# A minibinder against a putative DsbA family dithiol-disulfide isomerase

The target was a putative DsbA family dithiol-disulfide isomerase from Betaproteobacteria.

Target sequence: MVTNLKIDVVSDIACPWCAVGIGNLMQAIDALGIREKINLEFQPFELNPSMPVGGQDAIEHLTQKYGMDEAQVKANQANIRARAKTAGYDFHPEGRKRVYNTFNCHRLLYWALLEKGSGAQHQLKHQLLKAYFEDASDMDEINTLLNAVDRAGLDRVAAREIIQSNQYVDEVKALEREYTQAGISAVPAVIFNNQSLISGAQSVESYQNAIEKILSDSAHSS

Starting binder sequence: MLRFLFRRKYRSLSDVLKSLAKAARDGKIPGFPIGNIFVRRVRDGDDIEYEVYLIDDPFGYLYF

Backbone model:
Amino acid sequence: MVTNLKIDVVSDIACPWCAVGIGNLMQAIDALGIREKINLEFQPFELNPSMPVGGQDAIEHLTQKYGMDEAQVKANQANIRARAKTAGYDFHPEGRKRVYNTFNCHRLLYWALLEKGSGAQHQLKHQLLKAYFEDASDMDEINTLLNAVDRAGLDRVAAREIIQSNQYVDEVKALEREYTQAGISAVPAVIFNNQSLISGAQSVESYQNAIEKILSDSAHSS
Amino acid sequence: MLRFLFRRKYRSLSDVLKSLAKAARDGKIPGFPIGNIFVRRVRDGDDIEYEVYLIDDPFGYLYF
């Protein structure tokens, strides 16, 4: 039978495949009817930890980092947008203009989990992904982040105080280090019960199959 | 579709991931960083082993 399942999703706001993977993972959980048995938390990863204030032009960033030309970038973005739509995200048709540093997003996600729990953290994750990919917003602007906090039903005033301070800096850096030292080098990465892992944004069916195998072991181990 | 690759004894998930990264760099398995994989911890009596699968479908994208 189904037992409680701990899920840690290592991901970054800057990662469009993380949005696809998260949406498909949640559809797989819902299809299995186990939503009430899941404890799902988002864990921080920074694709671009050295990204300066103001960010970088998105086409320039993607061409330099991944070795694509501009035509490949545009084709890849169109493919990702199509996949994201079925995962529950309506990405901006012209794409994002810039890639931004995401460290403050991770500080807010840590705070949301600590103060309000995993459901609130998930709502904030969802709103941050929408702000960046659907609205193509400037993620360095404090009001972009505060509006996402509001839309997630969280305390905008507390969020401002966090952003304007050093709260959770050390905690987030320690978590990022823990996952990279554990061998996580790409996102999204989904970790089950701190024991098993599925890497990459997968189809609903592939996530379902993986979860079924994991739950079958738990049911038989007592 | 999950395509079974191997099952071996390891001390931790981290050791599996580091071993797979090395194998990919050495050209013994496709890709680095490793994507499109499922790593499953199994217990066989007192032994702790890990099963590694390829996810054999056109999905499975990631960034690094």

All structures and binding outcomes here were estimated by computation, and none was measured.

## The binder's strands and tail loop

The first candidate carried N36Q/F38W in the binder's second strand. N36 had paired its backbone with target S199 and hydrogen-bonded to Q202, while F38 lay against target A210, K213 and I214. With these mutations, predicted binding came out far weaker than for the parent, the best design so far. Q36 gave up its predecessor's bonds for one to the target's A201 backbone, and W38 reached I198 but left I214. Disturbed strand pairing was a plausible cause.

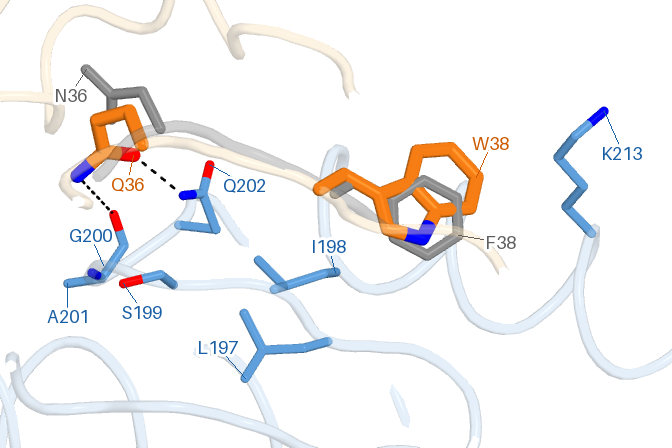
F38W and N36Q near target S199, A201 and K213, with old side chains gray, new ones orange and target residues blue. These views use one predicted model apiece and draw its polar contacts as dashes; a bond that most other predictions lack is treated as absent in the text.

Next came L17R/Y63R. Binder L17 had touched target G183 and L197, and Y63 had sat among target C15, P16, W17, L47 and Y66, pairing its backbone with V187. This candidate was predicted to underperform the parent by a wide margin. R17 kept only a hydrogen bond to the G183 backbone, and R63 merely grazed the target. Charged side chains probably suited these largely nonpolar surfaces poorly.

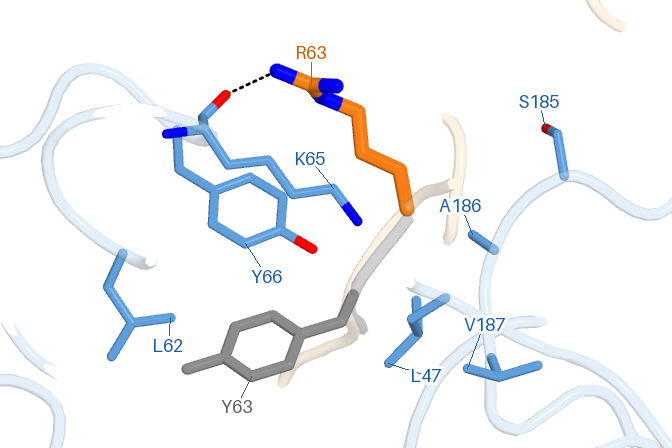
Y63R near target L47, K65, Y66 and V187.

Consider L2F/R41M. Binder L2 had rested on target N209 and K213, while R41 touched target Q195 and bonded through its backbone to S196. The pair improved predicted binding and became the new parent. M41 preserved the arginine's contacts, whereas F2 added target I198, S206 and A210. The ring's broader coverage of the target helix and neighboring strand was the likelier explanation, although neither mutation was tested alone.

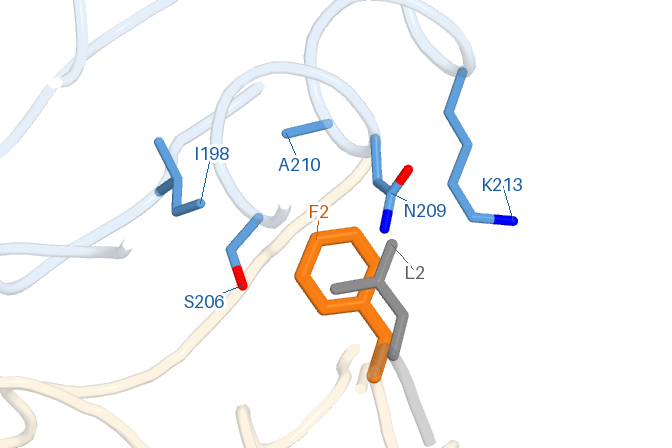
L2F beside target I198, S206, N209, A210 and K213.

F38L/F59L shrank two binder rings. F38 had lain against target I198, A210, K213 and I214, and F59 against target W17, R83 and A201 through S203. Against the parent, this variant roughly tied on predicted affinity. L38 made only glancing contact, while L59 retained everything but S203. Neither ring appeared essential, though opposing effects could have canceled.

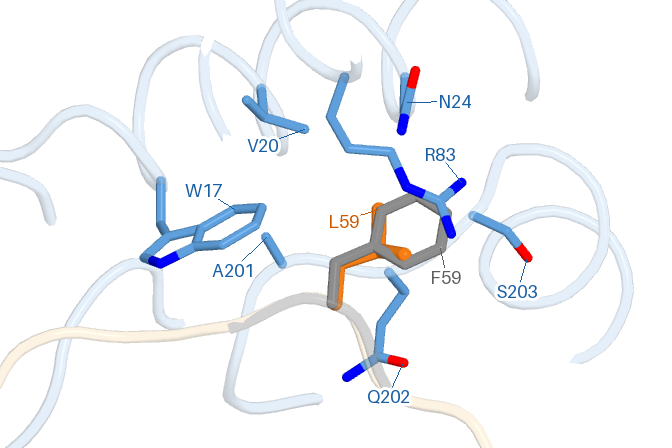
F59L near target W17, R83, A201 and Q202.

## The binder's loops and helix

I34L/G35P altered the loop before the second strand, where I34 had only brushed the target and G35 had formed backbone bonds with target S199 and G200. Predicted binding came out about equal to the parent's. L34 found no steady contact, and P35, lacking an amide hydrogen, lost the glycine's bonds. Those bonds were apparently dispensable.

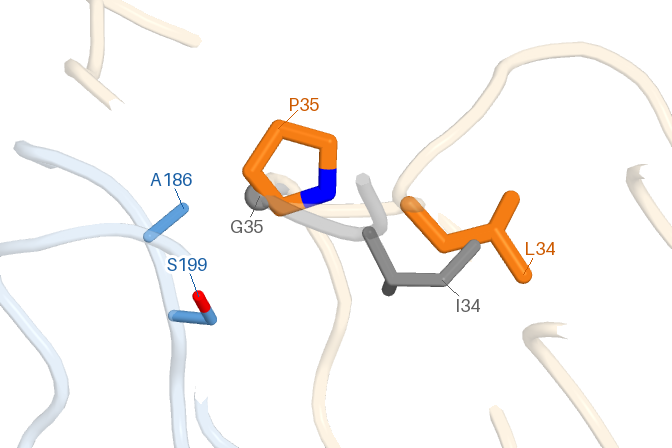
G35P and I34L near target A186 and S199.

The next candidate carried L13I/L62F. Binder L13 had touched target Q195, S196 and L197. In this parent, L62 occupied the pocket of target C15, L47 and Y66 and paired with the V187 backbone, a role that Y63 had originally held. The candidate underperformed the parent in predicted binding. I13 lost Q195, and F62 moved out to target A186 as binder Y63 reached C15. This rearrangement of the tail may have been costly, but the helix mutation could also have contributed.

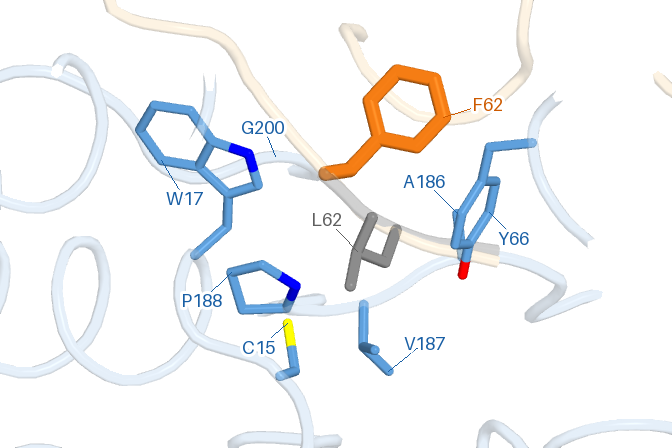
L62F near target C15, Y66, A186 and V187.

P33V/G60S changed two loop residues: P33 had touched target S185, and G60 had paired with the target's A201 backbone. The combination greatly worsened predicted binding. No reliable bound arrangement emerged, so contacts could not explain the result. Proline and glycine both have unusual backbone preferences, and replacing them may have altered the loops' shapes.

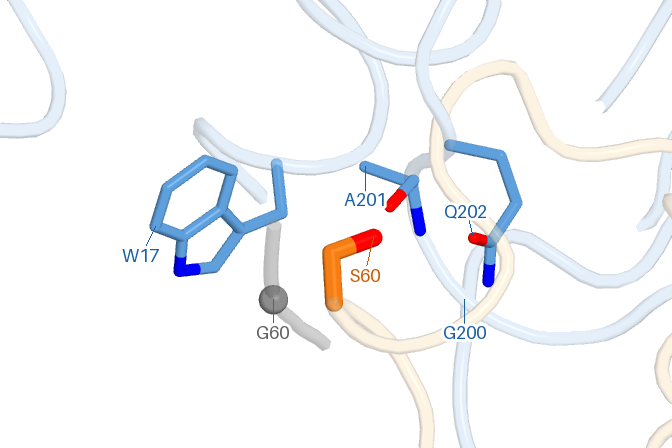
G60S laid onto the parent's pose, near target W17, G200, A201 and Q202.

L13F/K18R enlarged two helix residues. L13 had lain along target Q195 through L197, while K18 touched target A182 and hydrogen-bonded to the Q181 backbone. Against the parent, the variant lost heavily on predicted affinity. F13 added target I191 and R18 kept the Q181 bond, but R18 left A182 and binder I37 left target L197. The extra bulk may have nudged the binder out of place.

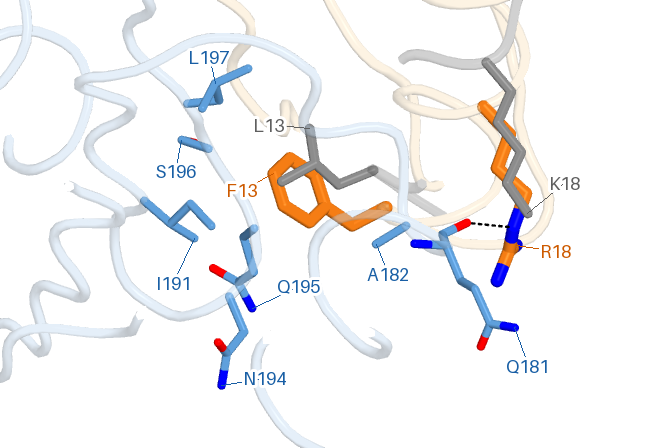
L13F and K18R near target Q181, A182, I191 and L197.

## The paired strand and the tail's approach

I37R/R40L mutated the second strand. I37 had contacted target L197 and paired with S199, while R40 lay near target K213 and formed a salt bridge with D217. Predicted binding came out far weaker than the parent's. R37 kept its backbone pairing but lost L197, and L40 touched K213 and I214 without a charge to offer D217. The lost salt bridge, a poorly placed arginine, or both could have been responsible. The tail also lost backbone bonds to target A201.

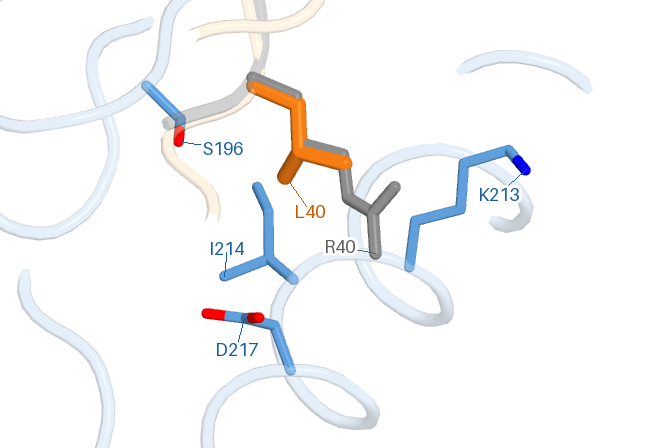
R40L near target K213, I214 and D217.

A more conservative candidate carried I37V/V39I, at positions whose backbones had paired with target S199 and L197, respectively. It approximately matched the parent in predicted binding. Both pairings survived, although V37 no longer reached the L197 side chain. Beta-branched residues favor strands, which probably made them interchangeable here.

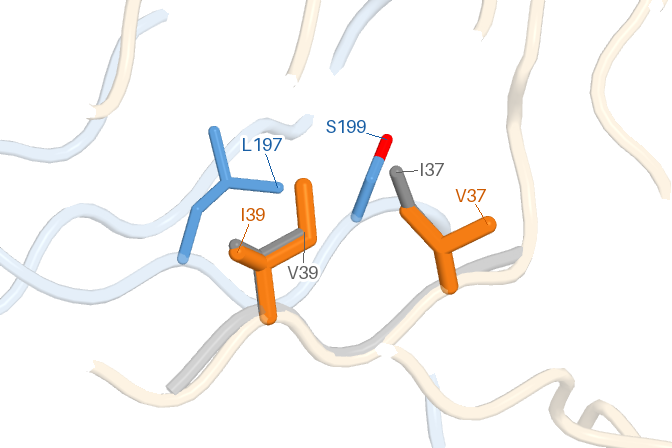
I37V and V39I alongside target L197 and S199.

Consider P58G/F59L. Binder P58 had only skimmed target A201 and Q202, while F59 touched those residues along with W17, R83 and S203. The pair improved predicted binding and was carried forward as the parent. G58 remained peripheral, and L59 kept W17, A201 and Q202, including the A201 backbone bond. Binder N36 regained its pairing with target S199, while G35 lost its bonds. Glycine may have let the loop settle more comfortably, but the contacts offered no clear explanation.

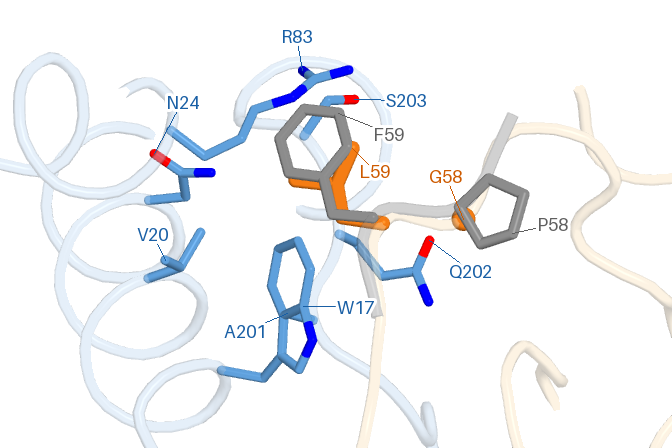
F59L and P58G near target W17, R83, A201 and Q202.

I37Y/G60S replaced the isoleucine against target L197 and the glycine paired with target A201. Against the parent, this variant lost on predicted affinity. Y37 kept L197 and the S199 pairing. S60 touched target W17 and G200 and still bonded to A201, though no longer backbone to backbone, and binder L62 lost target C15. Both candidates containing G60S fared worse, suggesting that this turn preferred glycine, although each carried another mutation.

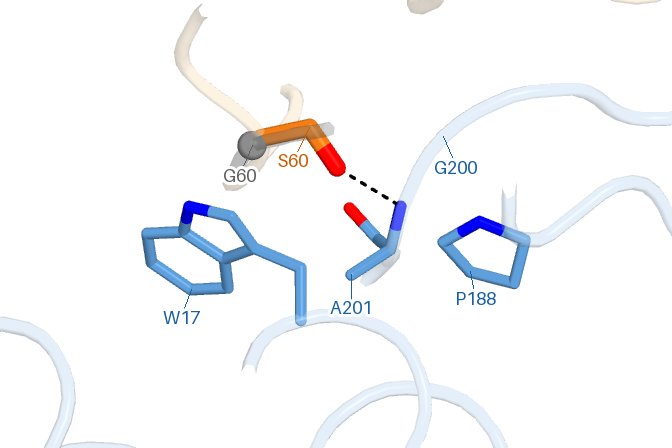
G60S near target W17, G200 and A201.

## The tail and the pocket around target C15

L62M/Y63W changed the pocket leucine and its neighbor, which had touched target Y66 and A186 and bonded through its backbone to K65 and Y66. Predicted binding came out about the same as the parent's. M62 retained the leucine's contacts and added target P16, while W63 reproduced the tyrosine's. A flexible nonpolar side chain seemed to serve the pocket equally well.

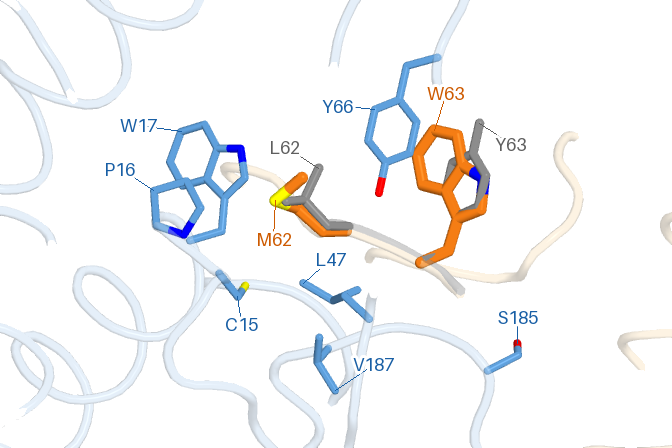
L62M and Y63W near target C15, P16, L47 and Y66.

Another candidate carried L59F/L62F, where L59 had touched target W17, A201 and Q202, and L62 target C15, L47 and Y66. It roughly matched the parent in predicted binding. F59 recovered R83 and S203. This time F62 stayed in the pocket, keeping the V187 pairing and adding target P16, W17 and I80. The pocket could therefore accommodate a ring, so size alone was unlikely to explain the L13I/L62F result.

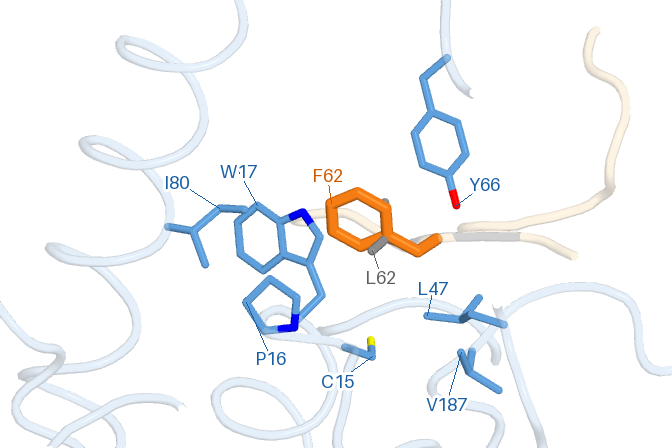
L62F among target C15, P16, W17, L47, Y66 and I80.

D57W/L62P replaced an aspartate that had grazed target S206, together with the pocket leucine. The pair worsened predicted binding. W57 made no lasting contact, and P62 touched only target G200, while binder Y63 shifted toward C15, P16 and W17. Proline could not donate a backbone hydrogen bond to target V187, which probably helped displace the tail.

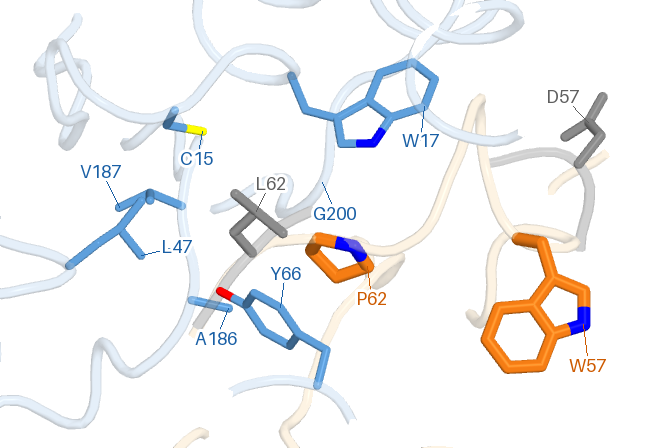
L62P and D57W, with target C15, Y66, V187 and G200 drawn.

In I34Y/Y63V, the outgoing I34 had been marginal, whereas Y63 had touched target Y66 and A186. Against the parent, the variant about tied on predicted affinity. Y34 gained target S185. V63 lost the side-chain contact with Y66 but kept A186 and the backbone bonds to K65 and Y66. With L62 filling the pocket, position 63 seemed to contribute mainly through its backbone.

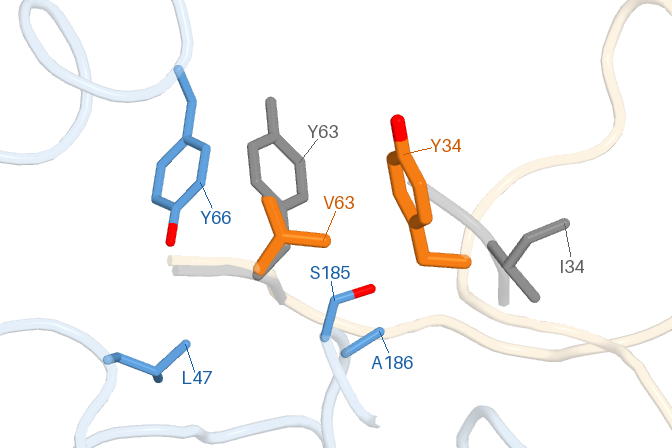
Y63V and I34Y near target Y66, S185 and A186.

## The interface as a whole

The best design overall carried L2F/R41M/P58G/F59L and was predicted to bind far better than the starting binder.

Final binder sequence: MFRFLFRRKYRSLSDVLKSLAKAARDGKIPGFPIGNIFVRMVRDGDDIEYEVYLIDDGLGYLYF

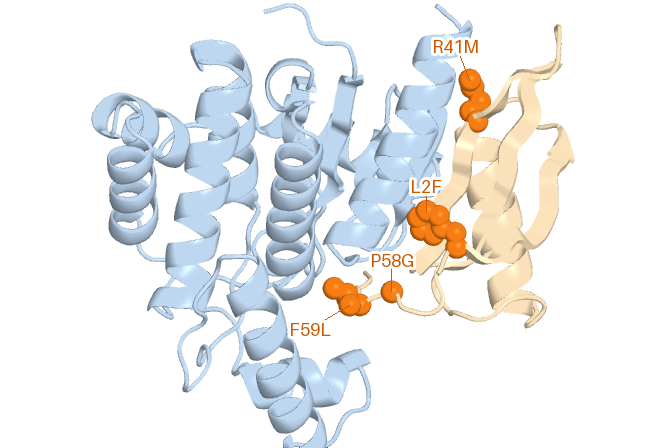
The final complex, with the target pale blue, the binder pale orange and side chains that differ from the start shown as orange spheres.

The predictions favored a binder strand paired with target L197 and S199 through positions 36, 37 and 39, with isoleucine or valine at the latter two. Around it, they favored F2 and a nonpolar residue at 38 against target I198, A210 and K213, R40 opposite target D217, and binder L13 and L17 against target L197.

In the tail, they favored glycines at 58 and 60, leucine or phenylalanine at 59 beside target W17, and leucine, methionine or a well-seated phenylalanine at 62, filling the C15 pocket and pairing with target V187. Binder positions 34 and 63 were then permissive.

Because mutations came in pairs, the warnings remained tentative. The predictions argued against arginine on the nonpolar patches, extra bulk at binder positions 13 and 18, the N36Q/F38W combination, serine at 60, proline at 62 and loss of the salt bridge to target D217.